# Fitting a minibinder to MgrA

The surface our binder covers runs from the first helix of MgrA, across a lysine- and arginine-rich stretch of its helix-turn-helix region, to the helix at its C-terminus. It mixes greasy side chains with plenty of positive charge. MgrA is a transcriptional regulator, here from Mammaliicoccus.

The target sequence is: MKSFLFTYTNLYRPYIHHINAILEPYGLYAAQYKVLHDIANNEPTTLVQVSKRSFIEKPTARKIIKKLIDFELVQAVNSKEDKREKFLTLTEKGKNQFNEIHEKIVEFQNNCLQAVGADDEELEQAQQLLEKIREHLIEEVTE

The 90-residue starting binder is: SSFRILKYALAPLQNQFAMLRAIKELGGSSPDARSLVAMYDAYNSGDDDGDDDDGEAAVDALGSPAVLDLAFDVHDELMAEELERERRRQ

The predicted pose of the binder on its target:
């Protein structure tokens, strides 16, 4: 008998394969795009902040960010207030590539939801249930 | 416990590295599990001058559909074993 968690985890597997197929022409993998997306929405930001928001350990996040810099999608600039700290922003190439990929991912998501007949109310209820589960788990750890 | 089961079951949804960490923490000993744990350890090398060649290859390898599917298969197997183990404790 399948549990809720098993059903939910099984959804992610085919989803991430579709995301990687969208990313393939750009030479990116889902983990790299996750970091690019995080920087796009939070720039200027830092390695530590990216690591915390993405739940990717700091050494791993550093390696991903280095790759994104090597691809010329991300740049590091010195903080005016603390020259030891570097801020991460997207380059012009990075902004263009992020926007193009983002549009394709949103189109994929919308087409998927249309094909299964999901409406906004169903989606909102599912999101609220998952957030309630998340909050409960945080409370158990904090005690 | 139920929290431990939930934590590991949800790890893939965070990111692929969280899934590899869960595989390591669940204690998988199969050849496939050991290979995946080696990838995780390479990602989390704390020294910039350390095992960077292995770390970069491991990051690129997770883009491979075959490696990603292997990680999901190993995680599913370990979760089933952990759920059975937890059921016997109760």

Every structure and outcome here is a computed prediction, and none comes from an experiment. Substitutions are always in the binder, and each variant is built on and compared with the best design so far, called the template.

## 1. R21Y/F72N

Should R21Y/F72N count as a gain-of-binding variant? R21 forms a salt bridge with target E57, and F72 lies against target Y12, R13 and I16.

No, it is predicted to lose a great deal of binding. The model cannot place it reliably on the target. Giving up a charge pair and an aromatic contact together is a plausible cause.

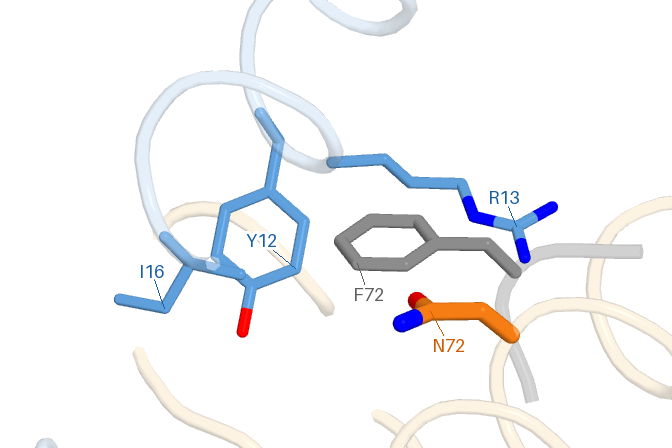
F72N beside target Y12, R13 and I16, with the old side chain gray, the new one orange and target residues blue, as in all close-ups. Each close-up shows one of several predicted models, with close polar atoms joined by dashes; a bond that most other predictions lack is treated as absent in the text.

## 2. L13F/D52N/G63L

What does L13F/D52N/G63L do to complex formation? L13 rests on target Y8 and Y12, while D52 and G63 only graze target K63 and Y29, respectively.

Complex formation is predicted to be strongly favoured, and this becomes the template. F13 meets target Y8, N52 brushes target K66, and L63 settles against target Y29 and Q32. Leucine probably buries surface that glycine leaves open, though the credit cannot be divided.

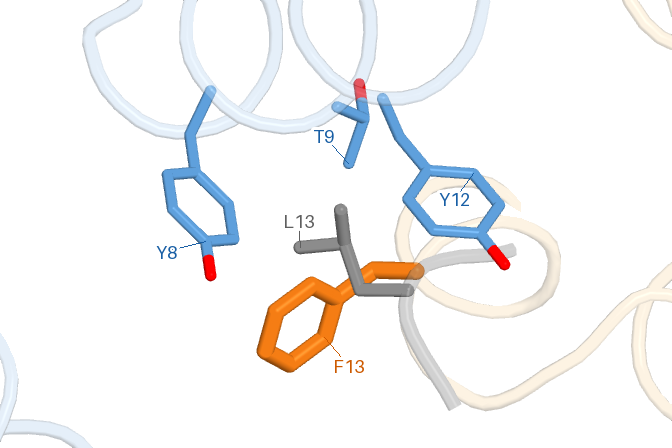
L13F with target Y8, T9 and Y12.

## 3. D53F/H75F

Does the binder attach better after D53F/H75F? Neither D53, in the long acidic loop, nor H75, in helix 4, has a steady target contact.

Yes, it is predicted to attach better, and both substitutions are kept. F53 nestles among target R62, I65, I69, A76, K86 and L88, and its backbone hydrogen-bonds to target K66. F75 still makes no lasting contact, so the likelier cause is F53 filling a largely hydrophobic pocket.

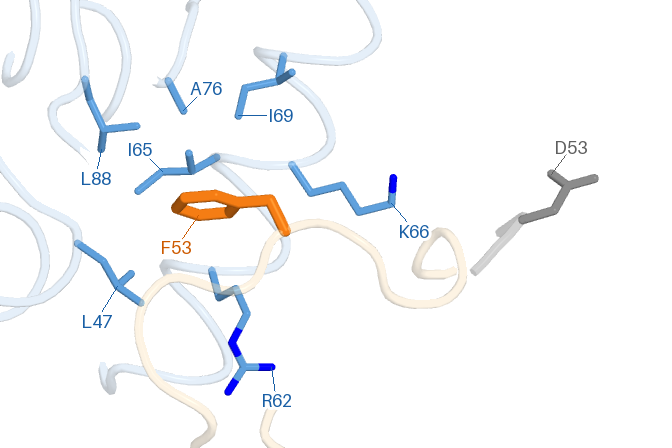
D53F, with the old binder laid onto the new pose, among target R62, I65, I69, A76 and L88.

## 4. S45K/E56R/M79L

Is S45K/E56R/M79L a gain-of-binding variant? The backbone of S45 hydrogen-bonds to target K63, E56 skims target K66, and M79 skims target F6.

No, predicted binding drops. K45 keeps the backbone bond and R56 stays marginal, while L79 loses touch. Binder R21 and D48 lose salt bridges to target E57 and K58. Extra positive charge may sit badly beside the target's lysines.

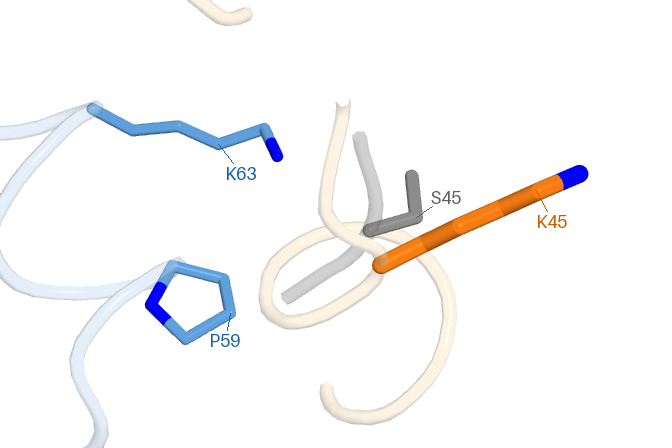
S45K near target P59 and K63.

## 5. S45E/A58Y/D73W

How does S45E/A58Y/D73W affect complex formation? S45 bonds to target K63 through its backbone, A58 touches that lysine and bonds to target K67, and D73 pairs with target R13.

The complex is predicted to be strongly disfavoured, and no trustworthy pose emerges. Tyrosine may be too bulky for the alanine's place, and tryptophan cannot replace a salt bridge.

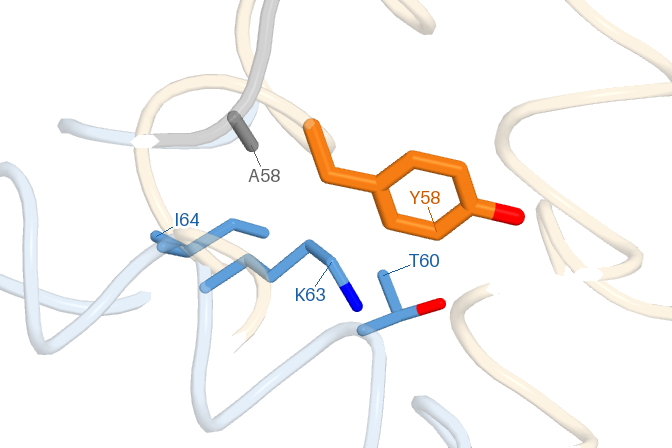
A58Y, laid onto the earlier design's pose, near target T60, K63 and I64.

## 6. Y8R/D51N/V59D

Will Y8R/D51N/V59D help the binder attach? Y8 and V59 have no steady contacts. D51 lies along target E85 and K86 and hydrogen-bonds to the backbones of target R84 and K86.

Yes, attachment is predicted to improve, making this the template. N51 rests against target R84 and E85 without those bonds, and R8 and D59 stay off the interface. Binder F3, K7 and D47 pick up target H136, L137 and R62, respectively, but the substituted residues' own contacts do not explain the gain.

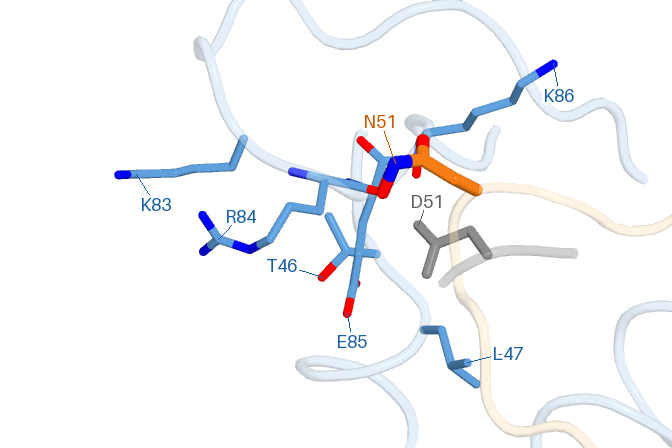
D51N beside target K83, R84, E85 and K86.

## 7. Q16H/Y40Q/N51I

Does Q16H/Y40Q/N51I gain binding? Q16 grazes target A31, Y40 hydrogen-bonds to target E57, and N51 touches target R84 and E85.

No, the predicted loss is large, and the binder's position becomes uncertain. Glutamine may not reach the tyrosine's partner, and isoleucine may not suit a polar loop, but there is no dependable structure to check.

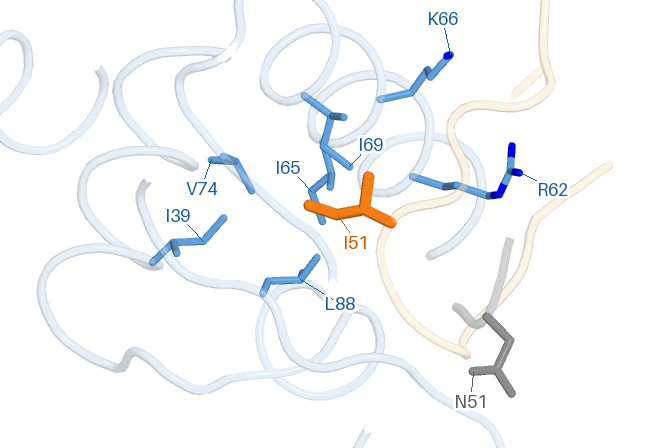
N51I, laid onto the earlier design's pose, near target R62, I65, K66 and L88.

## 8. L6M/F17W/N51E

What happens to the complex with L6M/F17W/N51E? L6 touches target L5, F17 sits among target A31, I56, T60 and I64, and N51 lies by target R84 and E85.

Its formation is predicted to be disfavoured. M6 keeps its contact, W17 loses target A31, and E51 shifts to target L47 and K86. The larger ring may fit less snugly than phenylalanine.

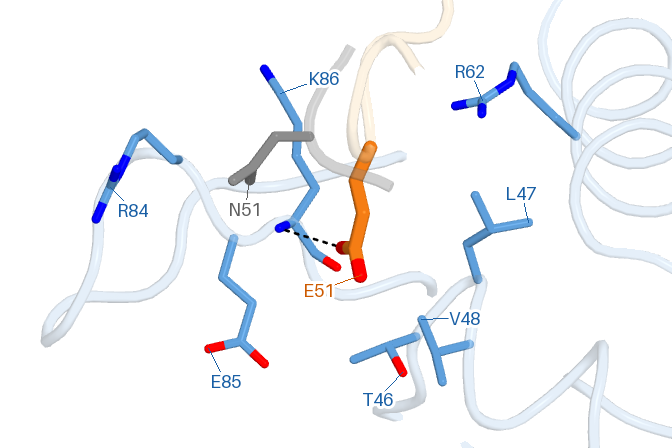
N51E with target L47, R84, E85 and K86.

## 9. G55A/A57K/P65T

Does the binder hold on better with G55A/A57K/P65T? The G55 backbone bonds to target K66, A57 touches target K67, and P65 leans on target N20 and Y29.

No, it is predicted to hold on far less well. A55 and K57 make no steady contact, and T65 trades the proline's packing for a hydrogen bond to target N20. The loop may need glycine's flexibility, and the new lysine may be repelled by target K67.

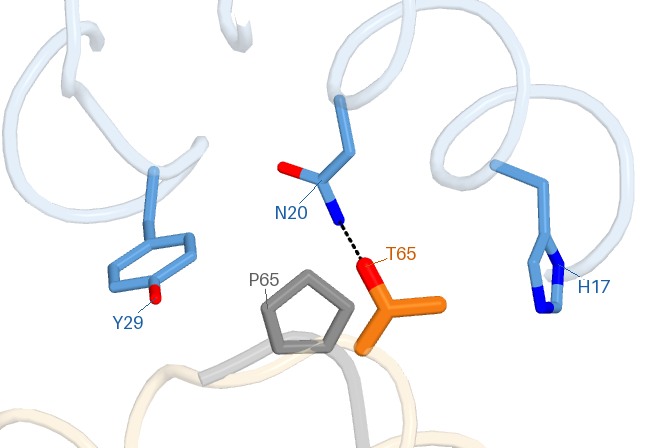
P65T near target H17, N20 and Y29.

## 10. L10F/S45N/D54F

Should we expect a binding gain from L10F/S45N/D54F? L10 bridges target Y8 and L137, S45 has its backbone bond to target K63, and D54 skims target R62 and K66.

No, predicted binding falls sharply. None of the new residues contacts the target steadily, and binder F3 and K7 lose contacts with the C-terminal helix. Phenylalanine may be too large at position 10, displacing helix 1.

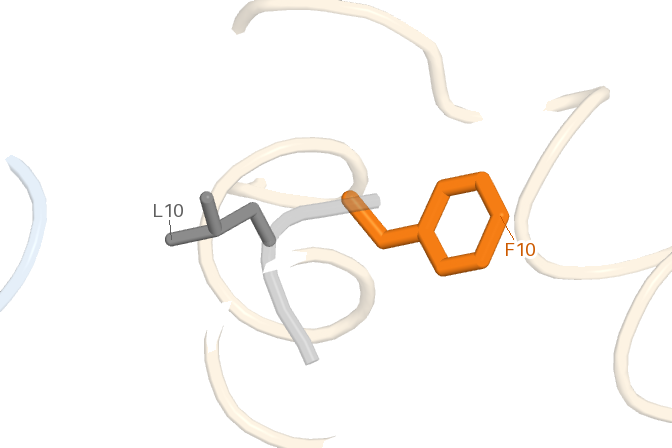
L10F, with the old binder laid onto the new pose and no target residue near enough to draw.

## 11. Y43A/L63Q

Which way does Y43A/L63Q move complex formation? Y43 lies against target T60 and K63, and L63 covers target Y29, A31 and Q32.

The prediction is that it disfavours the complex. A43 offers only backbone hydrogen bonds, and Q63 retains just target Y29. Both substitutions remove nonpolar contact, which probably accounts for the loss.

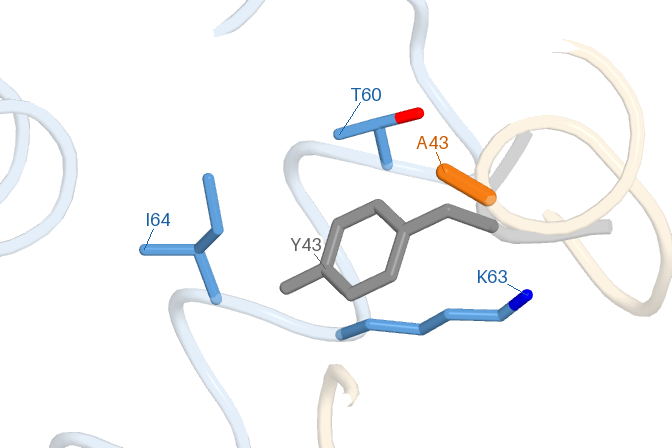
Y43A with target T60, K63 and I64.

## 12. P12A/F17Y/L63V

Is attachment better after P12A/F17Y/L63V? P12 rests on target Y12, F17 on target A31, I56, T60 and I64, and L63 on target Y29, A31 and Q32.

No, it is predicted to be much weaker. A12 loses its partner and V63 no longer reaches target Q32. Y17 keeps the same neighbours, though its hydroxyl may be costly to bury. Binder D47 and D49 also let go of target R62.

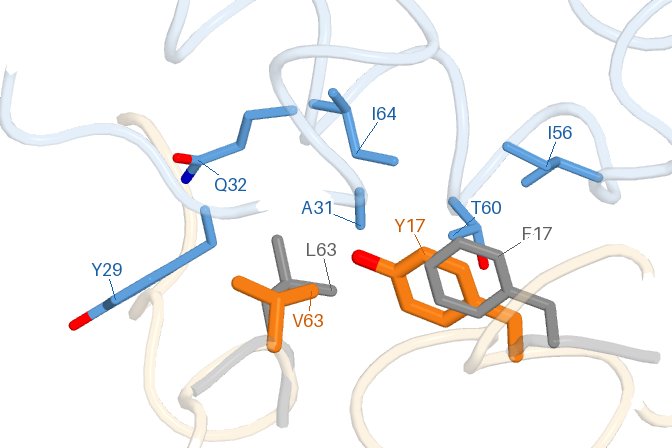
F17Y and L63V among target Y29, A31, Q32, I56, T60 and I64.

## 13. N51Q/F53D/D76N

Does N51Q/F53D/D76N qualify as a gain of binding? N51 touches target R84 and E85, F53 fills the pocket around target I65, I69 and L88, and D76 pairs with target R13.

No, it is predicted to lose binding. Q51 and D53 have no stable contacts, and neutral N76 only brushes the arginine. Aspartate again leaves the pocket empty, supporting a role for F53, although the lost salt bridge may matter too.

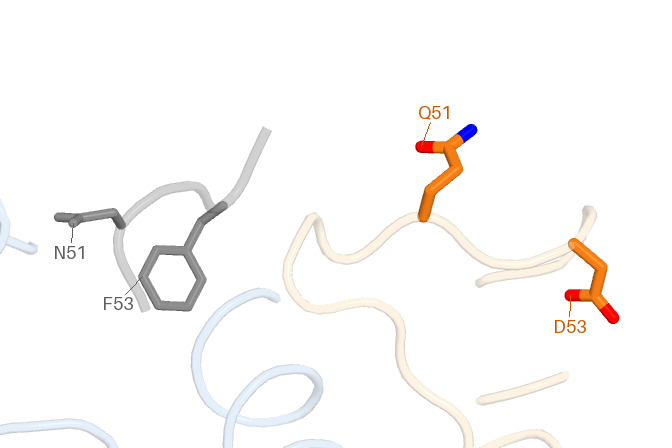
F53D and N51Q, with the old binder laid onto the new pose and no target residue near enough to draw.

## 14. A9F/N44Q

What would you predict for the complex with A9F/N44Q? A9 grazes target T9, and N44 hydrogen-bonds to target E57 and T60.

Complex formation is predicted to be disfavoured. Yet F9 adds contacts with target L5, F6 and T9, and Q44 keeps its hydrogen bonds, so the local picture does not explain it. The cost may lie in the loop, where binder D47 loses its salt bridge to target R62.

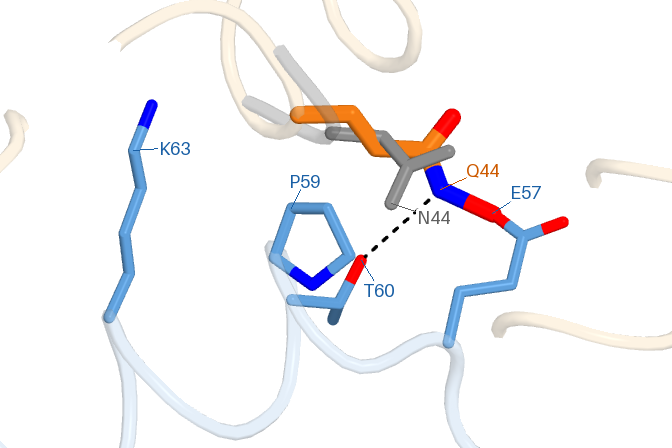
N44Q with target E57, P59, T60 and K63.

## 15. Y43A/N51D

Does Y43A/N51D make the binder attach better? Y43 presses against target T60 and K63, and N51 against target R84 and E85.

No, it is predicted to attach less well. A43 again has only backbone bonds, while D51 moves to target E85 and K86. As in variant 11, helix 1 loses contacts with target H136 and L137, suggesting that the tyrosine helps seat the whole binder.

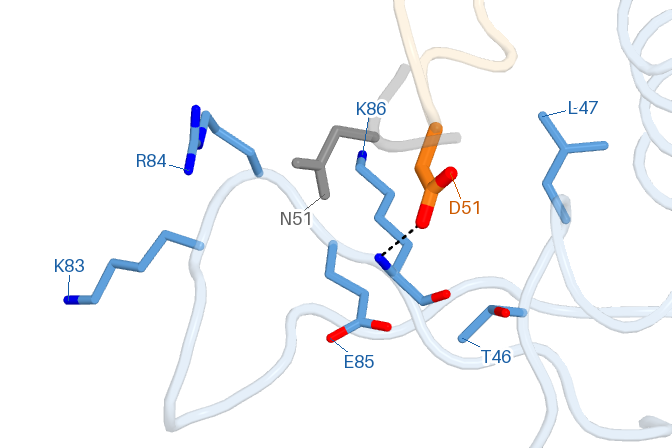
N51D beside target K83, R84, E85 and K86.

## 16. N44M/L68E

Would N44M/L68E be a gain-of-binding variant? N44 hydrogen-bonds to target E57 and T60, and L68 touches target I16.

No, binding is predicted to weaken. M44 still touches target E57 but forms no hydrogen bonds. E68 stays by target I16 and bonds to target N20, which may not repay those losses or the cost of a charge beside isoleucine.

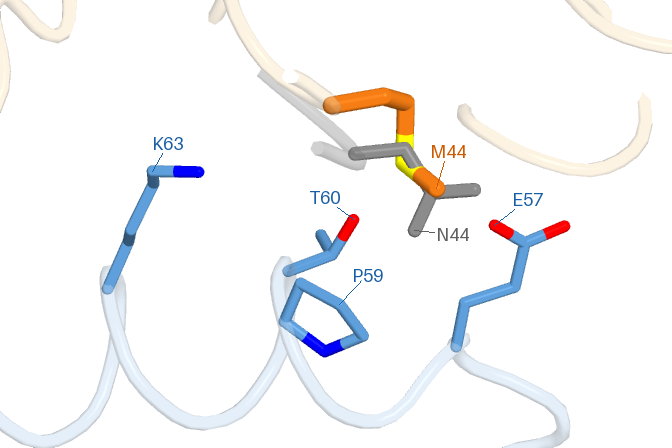
N44M with target E57, P59, T60 and K63.

## 17. K7R/L63A

How does complex formation respond to K7R/L63A? K7 lies against target L137, and L63 spans target Y29, A31 and Q32.

It is predicted to be heavily disfavoured. R7 merely brushes target V141, and A63 reaches only target Y29. Like glutamine and valine, alanine covers less of this patch than leucine, a likely part of the loss.

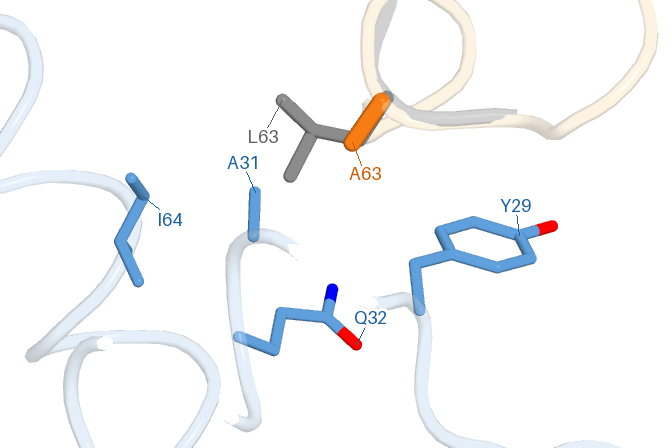
L63A with target Y29, A31, Q32 and I64.

## 18. A42F/D47E/D60G

Can the binder attach better with A42F/D47E/D60G? A42 skims target K63, and D47 pairs with target R62. D60 touches target Y29, hydrogen-bonds to target Q32 and pairs with target K67.

No, predicted attachment weakens. F42 remains marginal, E47 has no steady partner, and G60 only grazes target Y29. The lost salt bridges are the likely cost, and keeping the negative charge at position 47 does not preserve its pairing here.

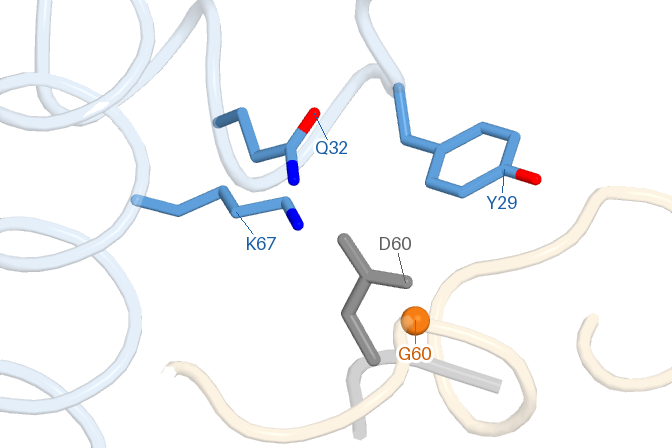
D60G near target Y29, Q32 and K67.

## 19. Y43L/N44T/L63F

Should Y43L/N44T/L63F be considered a binding gain? Y43 contacts target T60 and K63, N44 bonds to target E57 and T60, and L63 covers target Y29, A31 and Q32.

No, a loss is predicted. F63 keeps the leucine's partners and adds target I64, but L43 no longer lies against target K63 and T44 makes no hydrogen bonds. Those losses may outweigh any benefit from the larger ring.

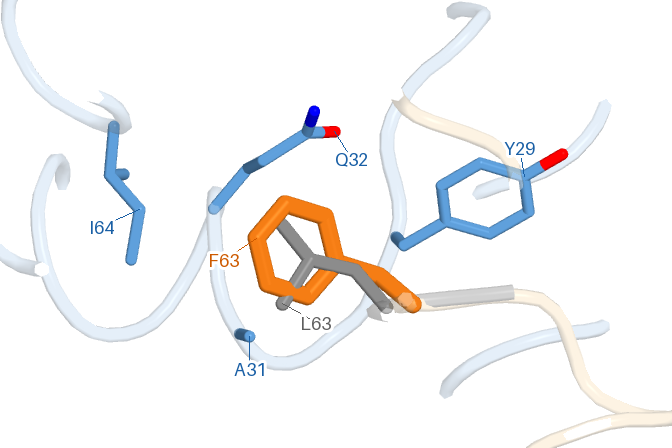
L63F with target Y29, A31, Q32 and I64.

## What MgrA asks of a binder

The best design is variant 6, which carries Y8R/L13F/D51N/D52N/D53F/V59D/G63L/H75F. It is predicted to bind far better than the start, with a confidently modelled interface.

Its sequence is: SSFRILKRALAPFQNQFAMLRAIKELGGSSPDARSLVAMYDAYNSGDDDGNNFDGEAADDALLSPAVLDLAFDVFDELMAEELERERRRQ

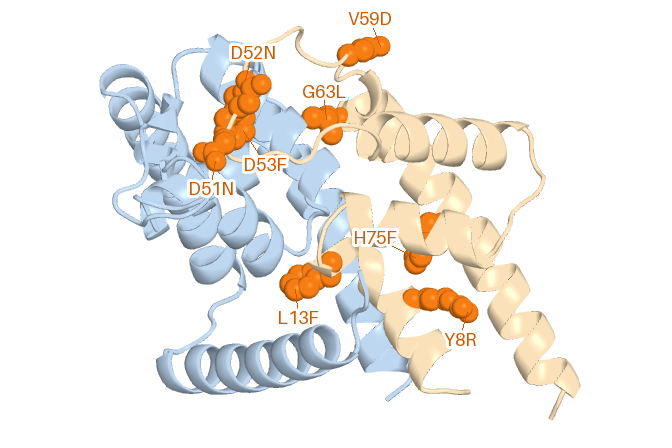
The final complex, with the target pale blue, the binder pale orange and side chains that differ from the start as orange spheres.

Substitutions always came in groups, so single-position preferences are inferences. The predictions favor well-fitted hydrophobic anchors: F53 in the pocket of target I65, I69 and L88, L63 over target Y29, A31 and Q32, and F17 against target I56 and I64. Binder L10, F13 and F72 cover the target's first helix, and Y43 supplies a ring against target T60 and K63.

Around these, the predictions favor aspartates facing basic residues. Binder D47, D48 and D60 pair with target R62, K58 and K67, respectively, while D69, D73 and D76 gather at target R13. Binder Y40 and N44 provide hydrogen bonds to target E57, and neutral N51 suits the loop at target R84 and E85.

The predictions argue against shrinking the anchors, enlarging binder L10 or F17, crowding the small loop residues G55, A57 and A58, and adding positive charge opposite the target's lysines. They also give little reason to add a contact at the price of an existing salt bridge or hydrogen bond.